# Designing a minibinder for an Oceanobacillus SLAP domain-containing protein

The target was a SLAP domain-containing protein from Oceanobacillus, possibly a single domain of the full protein.

Target sequence: MQQLVFQSAWDKQIAPNDREKIIKLFNSSKDDLHTEITFLPIKQAFNHEHALLVTVLIHNFTDIDFPIENLQLSYYETNHPVAEHSFSFPGLTVTANTSMPWTFIFPHSSWLSEPLLQDGELIIIN

The starting design was a 74-residue minibinder: QTLEELGYLEYVQEEGAPPDVLKAVKEEGDYVYVAYQSGDIVLIRKIPKKEADKEEIEKIFDELIEEAKELQKQ

Predicted structure:
């Protein structure tokens, strides 16, 4: 059965209303017919350093633990890549049959074009 | 009102934290200002510079985090 997990920094600091929204999103998406890792969009924003913040609900629908090591991601809008970056978070694992919210930060140097923050999605690039 | 609008020029977007959370420390004169932002809530604590070691600053952040969560329930 799919489980929702908050990493400790998220669990400690998330606003109550935002937690409730993520719980609702998890419950509405946990039974999707997938057998892979998926990234359900939650929010996109810029920070003060002109980095792109992409917040998603990571679904691990597989029976295999998914460590976040050398994970190459593309943030794309409509039909073209906007930013591409490799992520490694030592000790971070999305365990089997587990969903977890996370924010991937794309530094300005990783941008291929100007993000419009419209219908953006994350994909794993191989 | 953001930390940048309040004149905090050195602050950290903590990796692995919610995207609306920012932490900042600013020295001004004989004081250190410790600031925590969560969404629309901005909390600031002023302490003497001579008392502002890493352990004290981390303790202050923990207190501001709990204060912010309490305000967010209201």
């Amino acid at each position: 059965m799919q489980q929702l997990v908050f990493q400790s920094a998220w669990d400690k600091q998330i606003a109550p209303n935002d937690r409730e929204k993520i719980i609702k999103l998890f419950n509405s998406s946990k039974d999707d017919l997938h057998t892979e890792i998926t990234f359900l969009p939650i929010k996109q924003a810029f920070n003060h350093e002109h980095a792109l913040l992409v917040t998603v609900l990571i679904h691990n629908f597989t029976d295999i633990d998914f460590p976040i090591e050398n994970l190459q991601l593309s943030y794309y809008e409509t039909n073209h890549p906007v930013a591409e970056h490799s992520f490694s978070f030592p000790g971070l694992t999305v365990t089997a049959n587990t969903s977890m919210p996370w924010t991937f930060i794309f530094p300005h140097s990783s941008w291929l074009s100007e993000p419009l923050l419209q219908d953006g999605e994350l994909i794993i690039i191989n | 009102q953001t930390l940048e609008e309040l004149g905090y020029l050195e602050y950290v977007q903590e990796e692995g934290a919610p995207p609306d959370v920012l932490k900042a420390v600013k020295e001004e004169g004989d004081y250190v200002y410790v600031a925590y932002q969560s969404g629309d809530i901005v909390l600031i604590r002023k302490i003497p510079k001579k008392e502002a070691d890493k352990e004290e600053i981390e303790k202050i952040f923990d207190e501001l985090i709990e204060e912010a969560k309490e305000l967010q329930k209201q």

The site on the target combined a largely helical stretch (Ala9, Trp10, Lys12 to Pro16, and Asp18), strand residues including Leu53, Thr55, Thr103 and Ile105, and the loop residues His48 and Phe89. The binder met it with a long loop, two strands and a helix.

All structures and binding outcomes here were computed, and none was measured. A script chose the edits, and each trial was made on and compared with the parent sequence, the best design up to that point.

## Around the target's Gln13 and Trp10

Trial 1, Tyr36His, was predicted to weaken binding. Tyr36, on the binder's second strand, had hydrogen-bonded to the target's Gln13. Histidine can also form hydrogen bonds but is shorter, so it may not have reached. The variant could not be placed with confidence, and the parent sequence stayed.

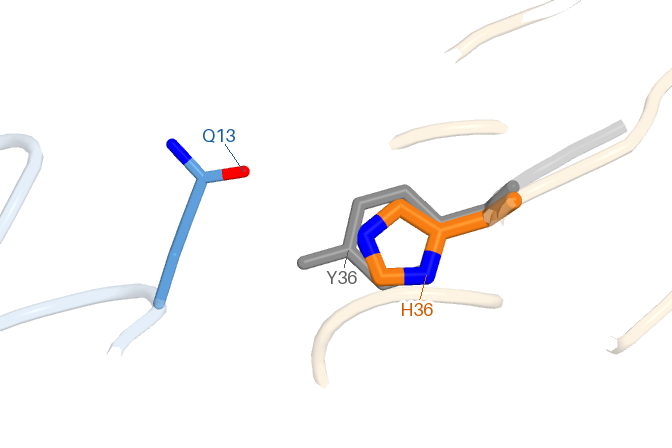
Tyr36His beside the target's Gln13, with the old side chain in gray, the new one in orange and target residues in blue. Each close-up shows one of several predicted models, with close polar atoms joined by dashes; the text counts only contacts that most of the models share.

Trial 2 combined Gln13Asn and Ala17Pro in the binder's loop, and predicted affinity was lower. The binder's own Gln13 had rested against the target's Leu53, while Ala17 grazed the target's Ala9, Trp10, Gln13 and Thr103. Asparagine shortens the reach and proline restricts the backbone. Either might have been responsible, and no reliable complex emerged to distinguish them.

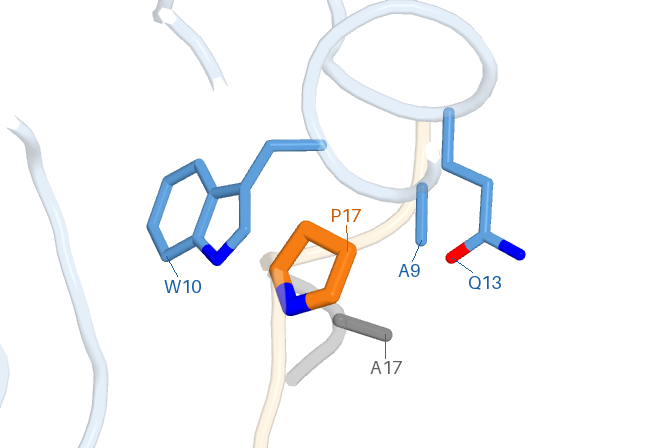
Ala17Pro near the target's Ala9, Trp10 and Gln13.

In trial 3, Ser38Pro with Ile65Val was expected to hurt badly. Ser38, on the second strand, had only brushed the target's Gln13, whereas Ile65, on the helix, lay against the target's Lys12 and Gln13. Proline lacks the backbone NH used in strand pairing, and valine offers less packing surface. Both were plausible causes, though the binding arrangement was uncertain.

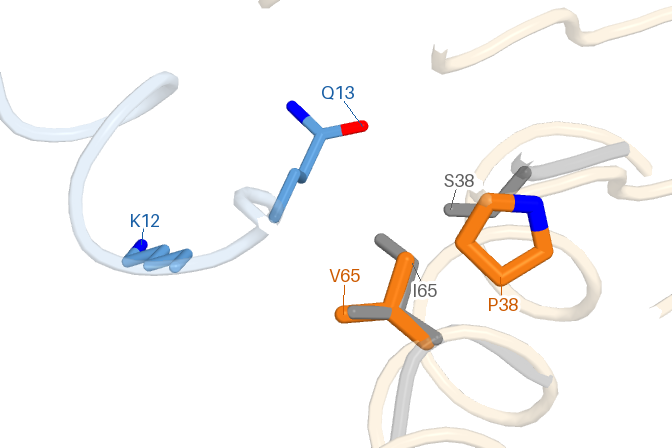
Ile65Val and Ser38Pro with the target's Lys12 and Gln13.

The trial 4 variant, Pro19Asp, was predicted to bind far more weakly. The binder's Pro19 had sat against the target's Trp10, a common pairing of proline with an aromatic ring. Aspartate would put a charge there and loosen the loop, which may explain why the variant found no dependable position.

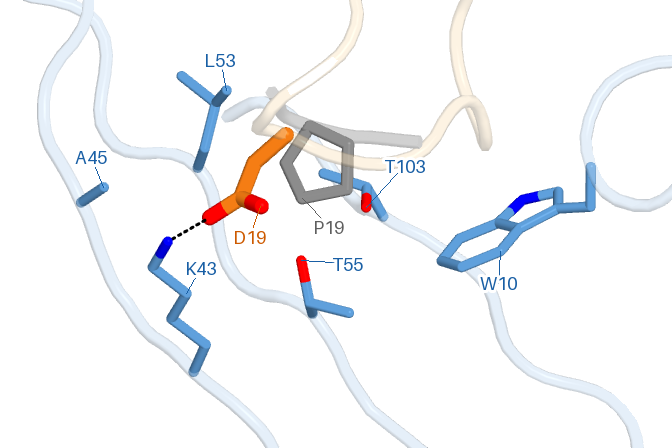
Pro19Asp among the target's Trp10, Lys43, Ala45, Leu53, Thr55 and Thr103.

## The target's Ala15 and Pro16

Trial 5 made Gln72Val, and predicted affinity fell sharply. Gln72, near the end of the binder's helix, had lain across the target's Ala15 and Pro16. Although those residues are nonpolar, valine is short and branches close to the backbone, so it probably suited both the gap and the helix poorly. Its placement was unresolved.

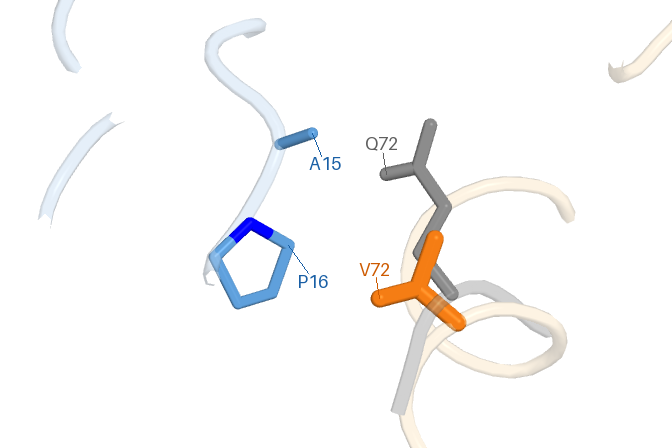
Gln72Val laid onto the parent's pose, beside the target's Ala15 and Pro16.

Trial 6 paired Tyr36Leu with Gln72Met and was expected to hurt. Leucine could not supply tyrosine's hydrogen bond to the target's Gln13. Methionine offered a long, unbranched side chain toward the target's Ala15 and Pro16, but without a trustworthy complex or a separate test, its effect was unknown. The parent sequence was still the starting design.

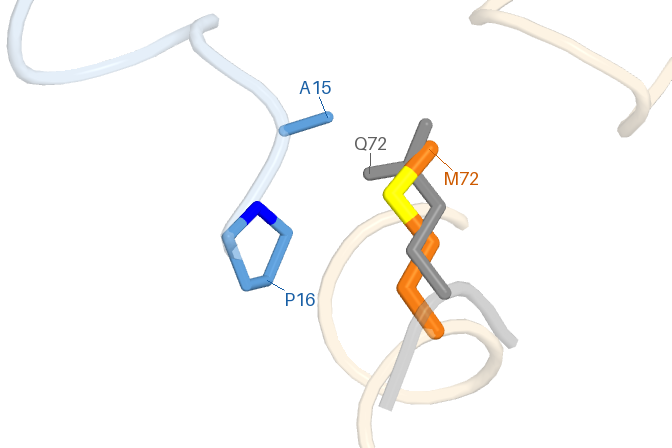
Gln72Met beside the target's Ala15 and Pro16.

## The binder's loop and first strand

In trial 7, Glu15Gln was predicted to strengthen binding. Both the old and the new side chain at this loop position leaned on the target's Phe89, so the contacts alone did not explain the gain. A neutral amide may have been easier than a carboxylate to shield from water beside an aromatic ring. This variant became the parent sequence.

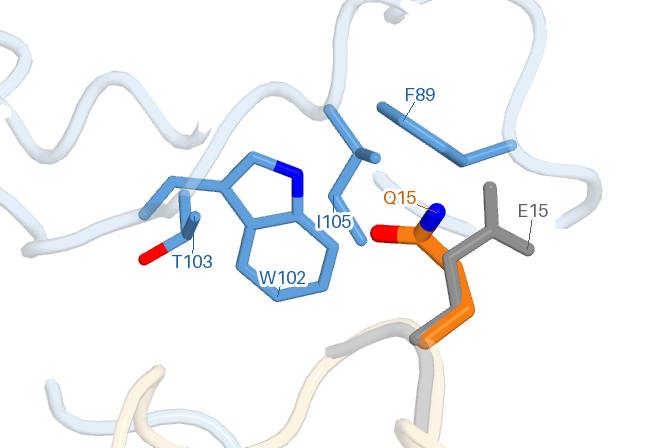
Glu15Gln near the target's Phe89, Trp102, Thr103 and Ile105.

Trial 8 introduced Pro18Phe and Val21Ser, and the variant was predicted to bind much more weakly. The binder's Pro18 had nestled among the target's Trp10, Gln13 and Ile14, and Val21, on the first strand, touched the target's Gln13. Phenylalanine may have been too bulky, or serine too small and polar. The complex was too uncertain to tell.

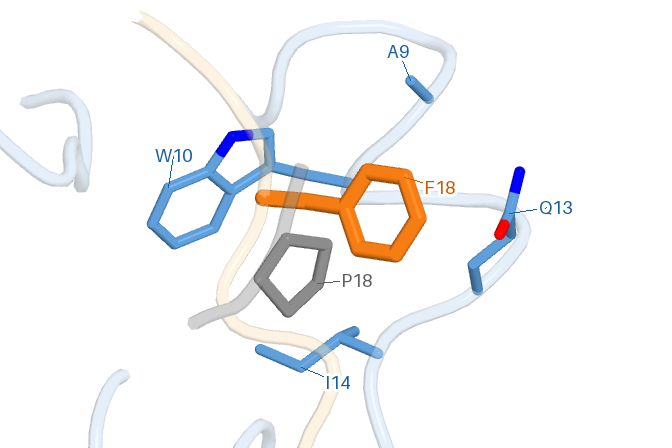
Pro18Phe with the target's Ala9, Trp10, Gln13 and Ile14.

With Gln15Glu and Ala17Ser in trial 9, predicted affinity was lower. Glu15 kept the contact with the target's Phe89 and added one with Ile105. Ser17 hydrogen-bonded to the target's Gln13, where alanine had made only glancing contact, and the binder's Tyr11 gained a hydrogen bond to the target's His48. These additions did not account for the decline. The restored charge was a plausible cause given trial 7, although serine's share was unknown.

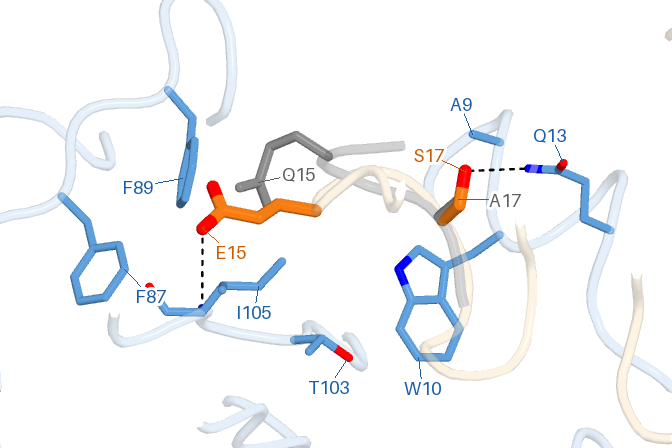
Gln15Glu and Ala17Ser near the target's Ala9, Trp10, Gln13, Phe89, Thr103 and Ile105.

Trial 10, Val21Ile, left predicted affinity about the same. Isoleucine met the target's Gln13 just as valine had, suggesting room for an extra carbon but little benefit from it. Val21 was retained.

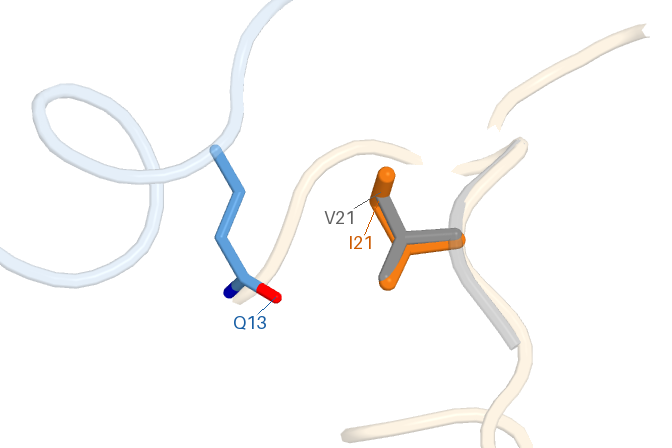
Val21Ile against the target's Gln13.

## The binder's helix and loop beside the target's helical stretch

Lys73Gln, in trial 11, was expected to hurt. At the end of the binder's helix, lysine and glutamine alike only skimmed the target's Pro16, so the contacts gave no explanation. The positive charge may have mattered at longer range or within the helix.

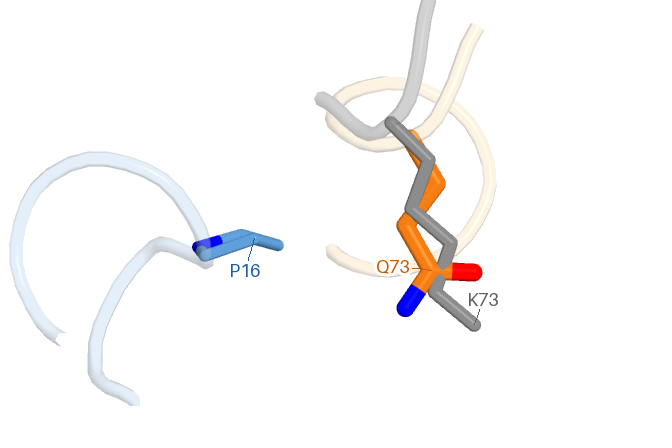
Lys73Gln near the target's Pro16.

Trial 12 tested Pro18Ala, which was predicted to weaken binding greatly. Alanine would fill less of the space among the target's Trp10, Gln13 and Ile14 and would leave the loop more flexible, and the variant could not be positioned reliably. This single edit suggested that proline's particular shape mattered, consistent with trial 8.

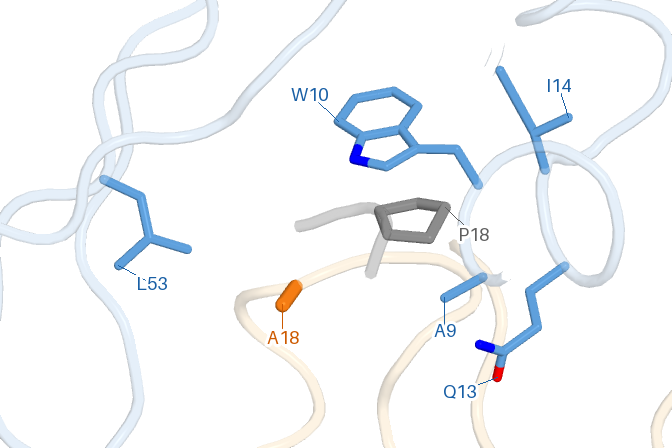
Pro18Ala laid onto the parent's pose, with the target's Ala9, Trp10, Gln13, Ile14 and Leu53.

Trial 13 combined Tyr11Phe and Lys69Ile, and the variant was predicted to bind far more tightly. In the loop, Tyr11 had rested against the target's His48, whereas Phe11 formed a backbone hydrogen bond with it. On the helix, Lys69 had hydrogen-bonded to the backbone of the target's Lys12, whereas Ile69 settled against the target's Pro16. Nonpolar contact with the proline ring may have been worth more than a hydrogen bond from a flexible lysine, but neither edit was tested alone. Both joined Gln15 in the new parent sequence.

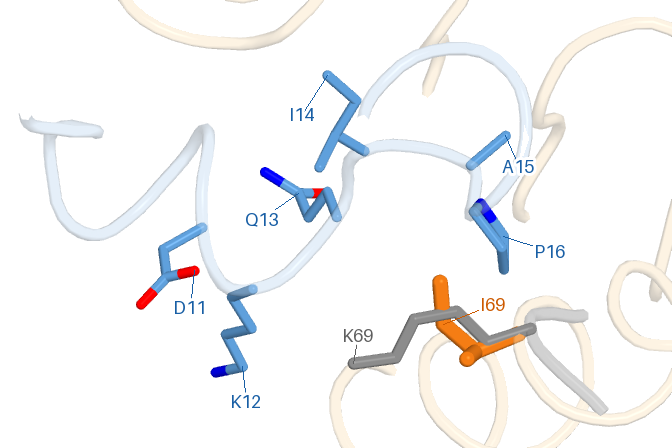
Lys69Ile along the target's Asp11, Lys12, Gln13, Ile14, Ala15 and Pro16.

## Across the binder's loops and helix

In trial 14, Glu4Leu made little difference to predicted affinity. Neither residue, in a loop near the binder's N-terminus, held a steady contact with the target. Elsewhere, the binder's Gln15 lost contacts it had in the current parent: a hydrogen bond to the backbone of the target's Thr103 and packing against Ile105. These may therefore have contributed little. The edit was not kept.

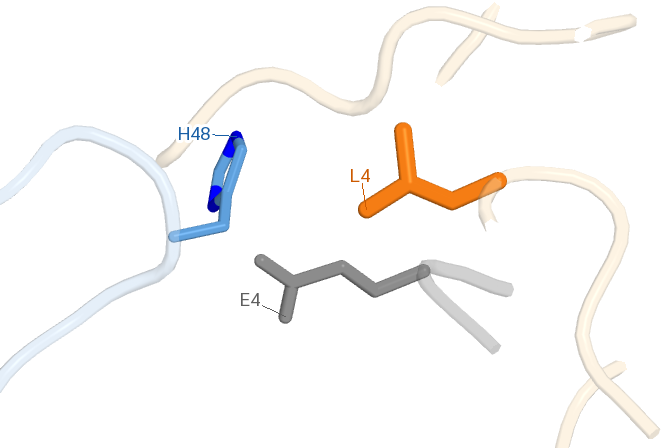
Glu4Leu shown with the target's His48.

Trial 15, Asp20Asn, was expected to hurt severely. The binder's Asp20 had sat close to the target's Asp18, so neutralizing it should have relieved a repulsion, yet no credible complex was obtained. The known contact did not explain this. The aspartate may have shaped the loop or had favorable interactions at longer range.

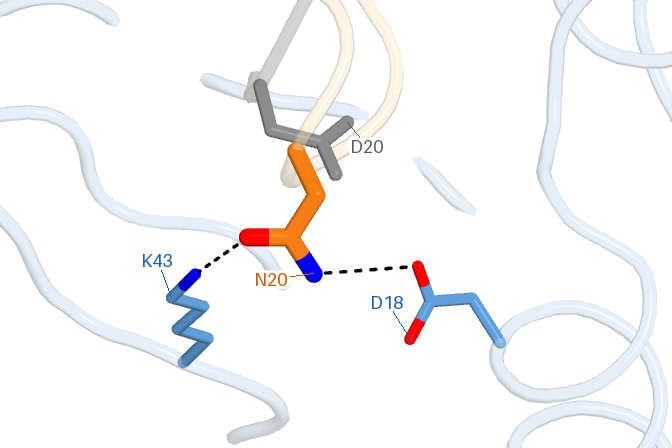
Asp20Asn with the target's Asp18 and Lys43.

For Ala17Phe with Pro19Asn in trial 16, predicted affinity was much lower. The binder's Ala17 had lightly touched the target's Ala9, Trp10, Gln13 and Thr103, while Pro19 lay against Trp10 and Thr103. Phenylalanine may have crowded that space, and asparagine, like aspartate in trial 4, removed the proline ring. The placement was doubtful and the two effects could not be separated.

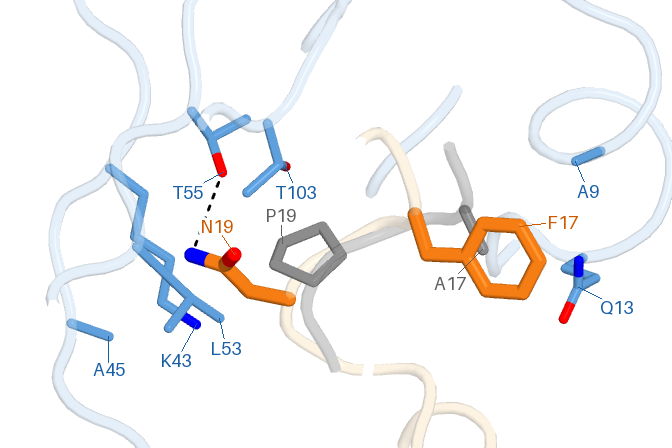
Pro19Asn and Ala17Phe near the target's Ala9, Gln13, Leu53, Thr55 and Thr103.

Trial 17 made Phe11Ile and Leu22Val, which together were predicted to weaken binding greatly. Ile11 lost the backbone hydrogen bond to the target's His48, and Val22, on the first strand, lost leucine's faint contact with that residue. The binder's Pro19 gained contact with the target's Thr55, but Gln15 lost its bond to the target's Thr103 backbone and Ile69 left the target's Pro16. Such scattered changes suggested that the smaller, branched side chains had shifted how the binder sat.

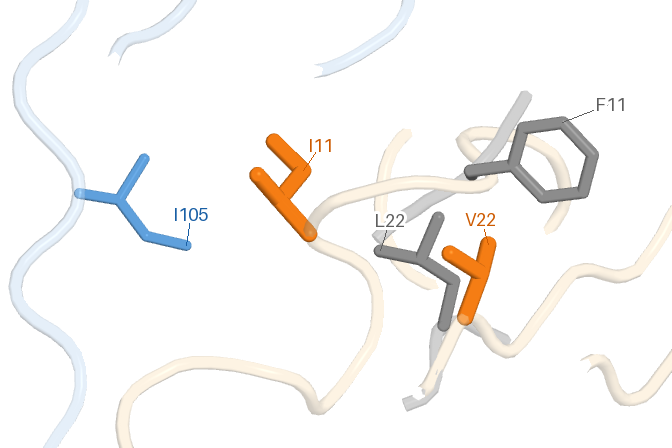
Phe11Ile and Leu22Val, with the old binder laid onto the new pose and the target's Ile105 drawn.

Trial 18 applied Gln72Val to the current parent sequence, and it was predicted to bind far more weakly. Gln72 had still covered the target's Ala15 and Pro16, and the valine variant again lacked a convincing placement. Having Ile69 against Pro16 apparently did not make up for the loss of glutamine.

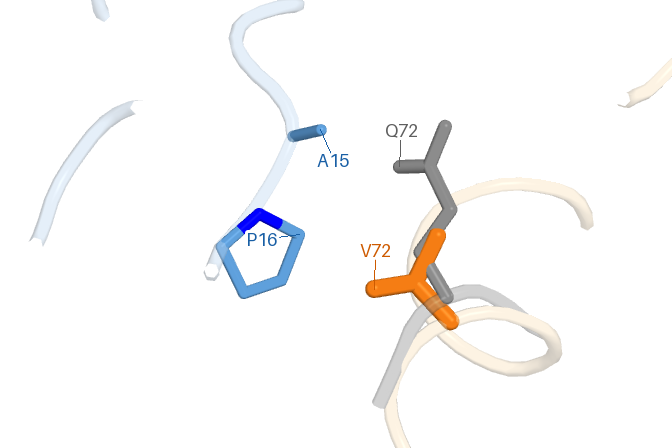
Gln72Val laid onto the parent's pose, next to the target's Ala15 and Pro16.

## What the target wants from a binder

The best design overall came from trial 13 and carried Tyr11Phe, Glu15Gln and Lys69Ile. Its interface was modelled with confidence, and its predicted affinity was far higher than that of the starting design.

Final sequence: QTLEELGYLEFVQEQGAPPDVLKAVKEEGDYVYVAYQSGDIVLIRKIPKKEADKEEIEKIFDELIEEAIELQKQ

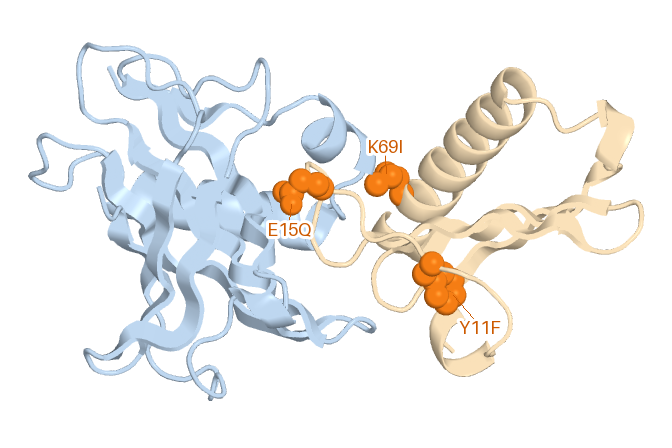
The whole final complex, with the target in pale blue, the binder in pale orange and the side chains that differ from the start as orange spheres.

In the binder's loop, the predictions favored prolines at positions 18 and 19 against the target's Trp10, neutral glutamine at 15 beside the target's Phe89, and aspartate at 20 despite the nearby like charge. Around the target's Gln13, they favored Tyr36 as a hydrogen-bond partner and accepted valine or isoleucine at binder position 21.

On the binder's helix, they favored glutamine at 72 across the target's Ala15 and Pro16, and lysine at 73. Ile69 against the target's Pro16 and Phe11 at the target's His48 were favored as a pair. The binder's Ile65 and the salt bridge from its Asp62 to the target's Lys12 remained in the final interface, though neither was tested alone.

The predictions argued against replacing either loop proline, putting a negative charge at binder position 15, neutralizing Asp20, or shortening Tyr36 or Gln72. Replacing Ala17 and shrinking Phe11 with Leu22 also looked unfavorable, but that evidence came only from paired edits.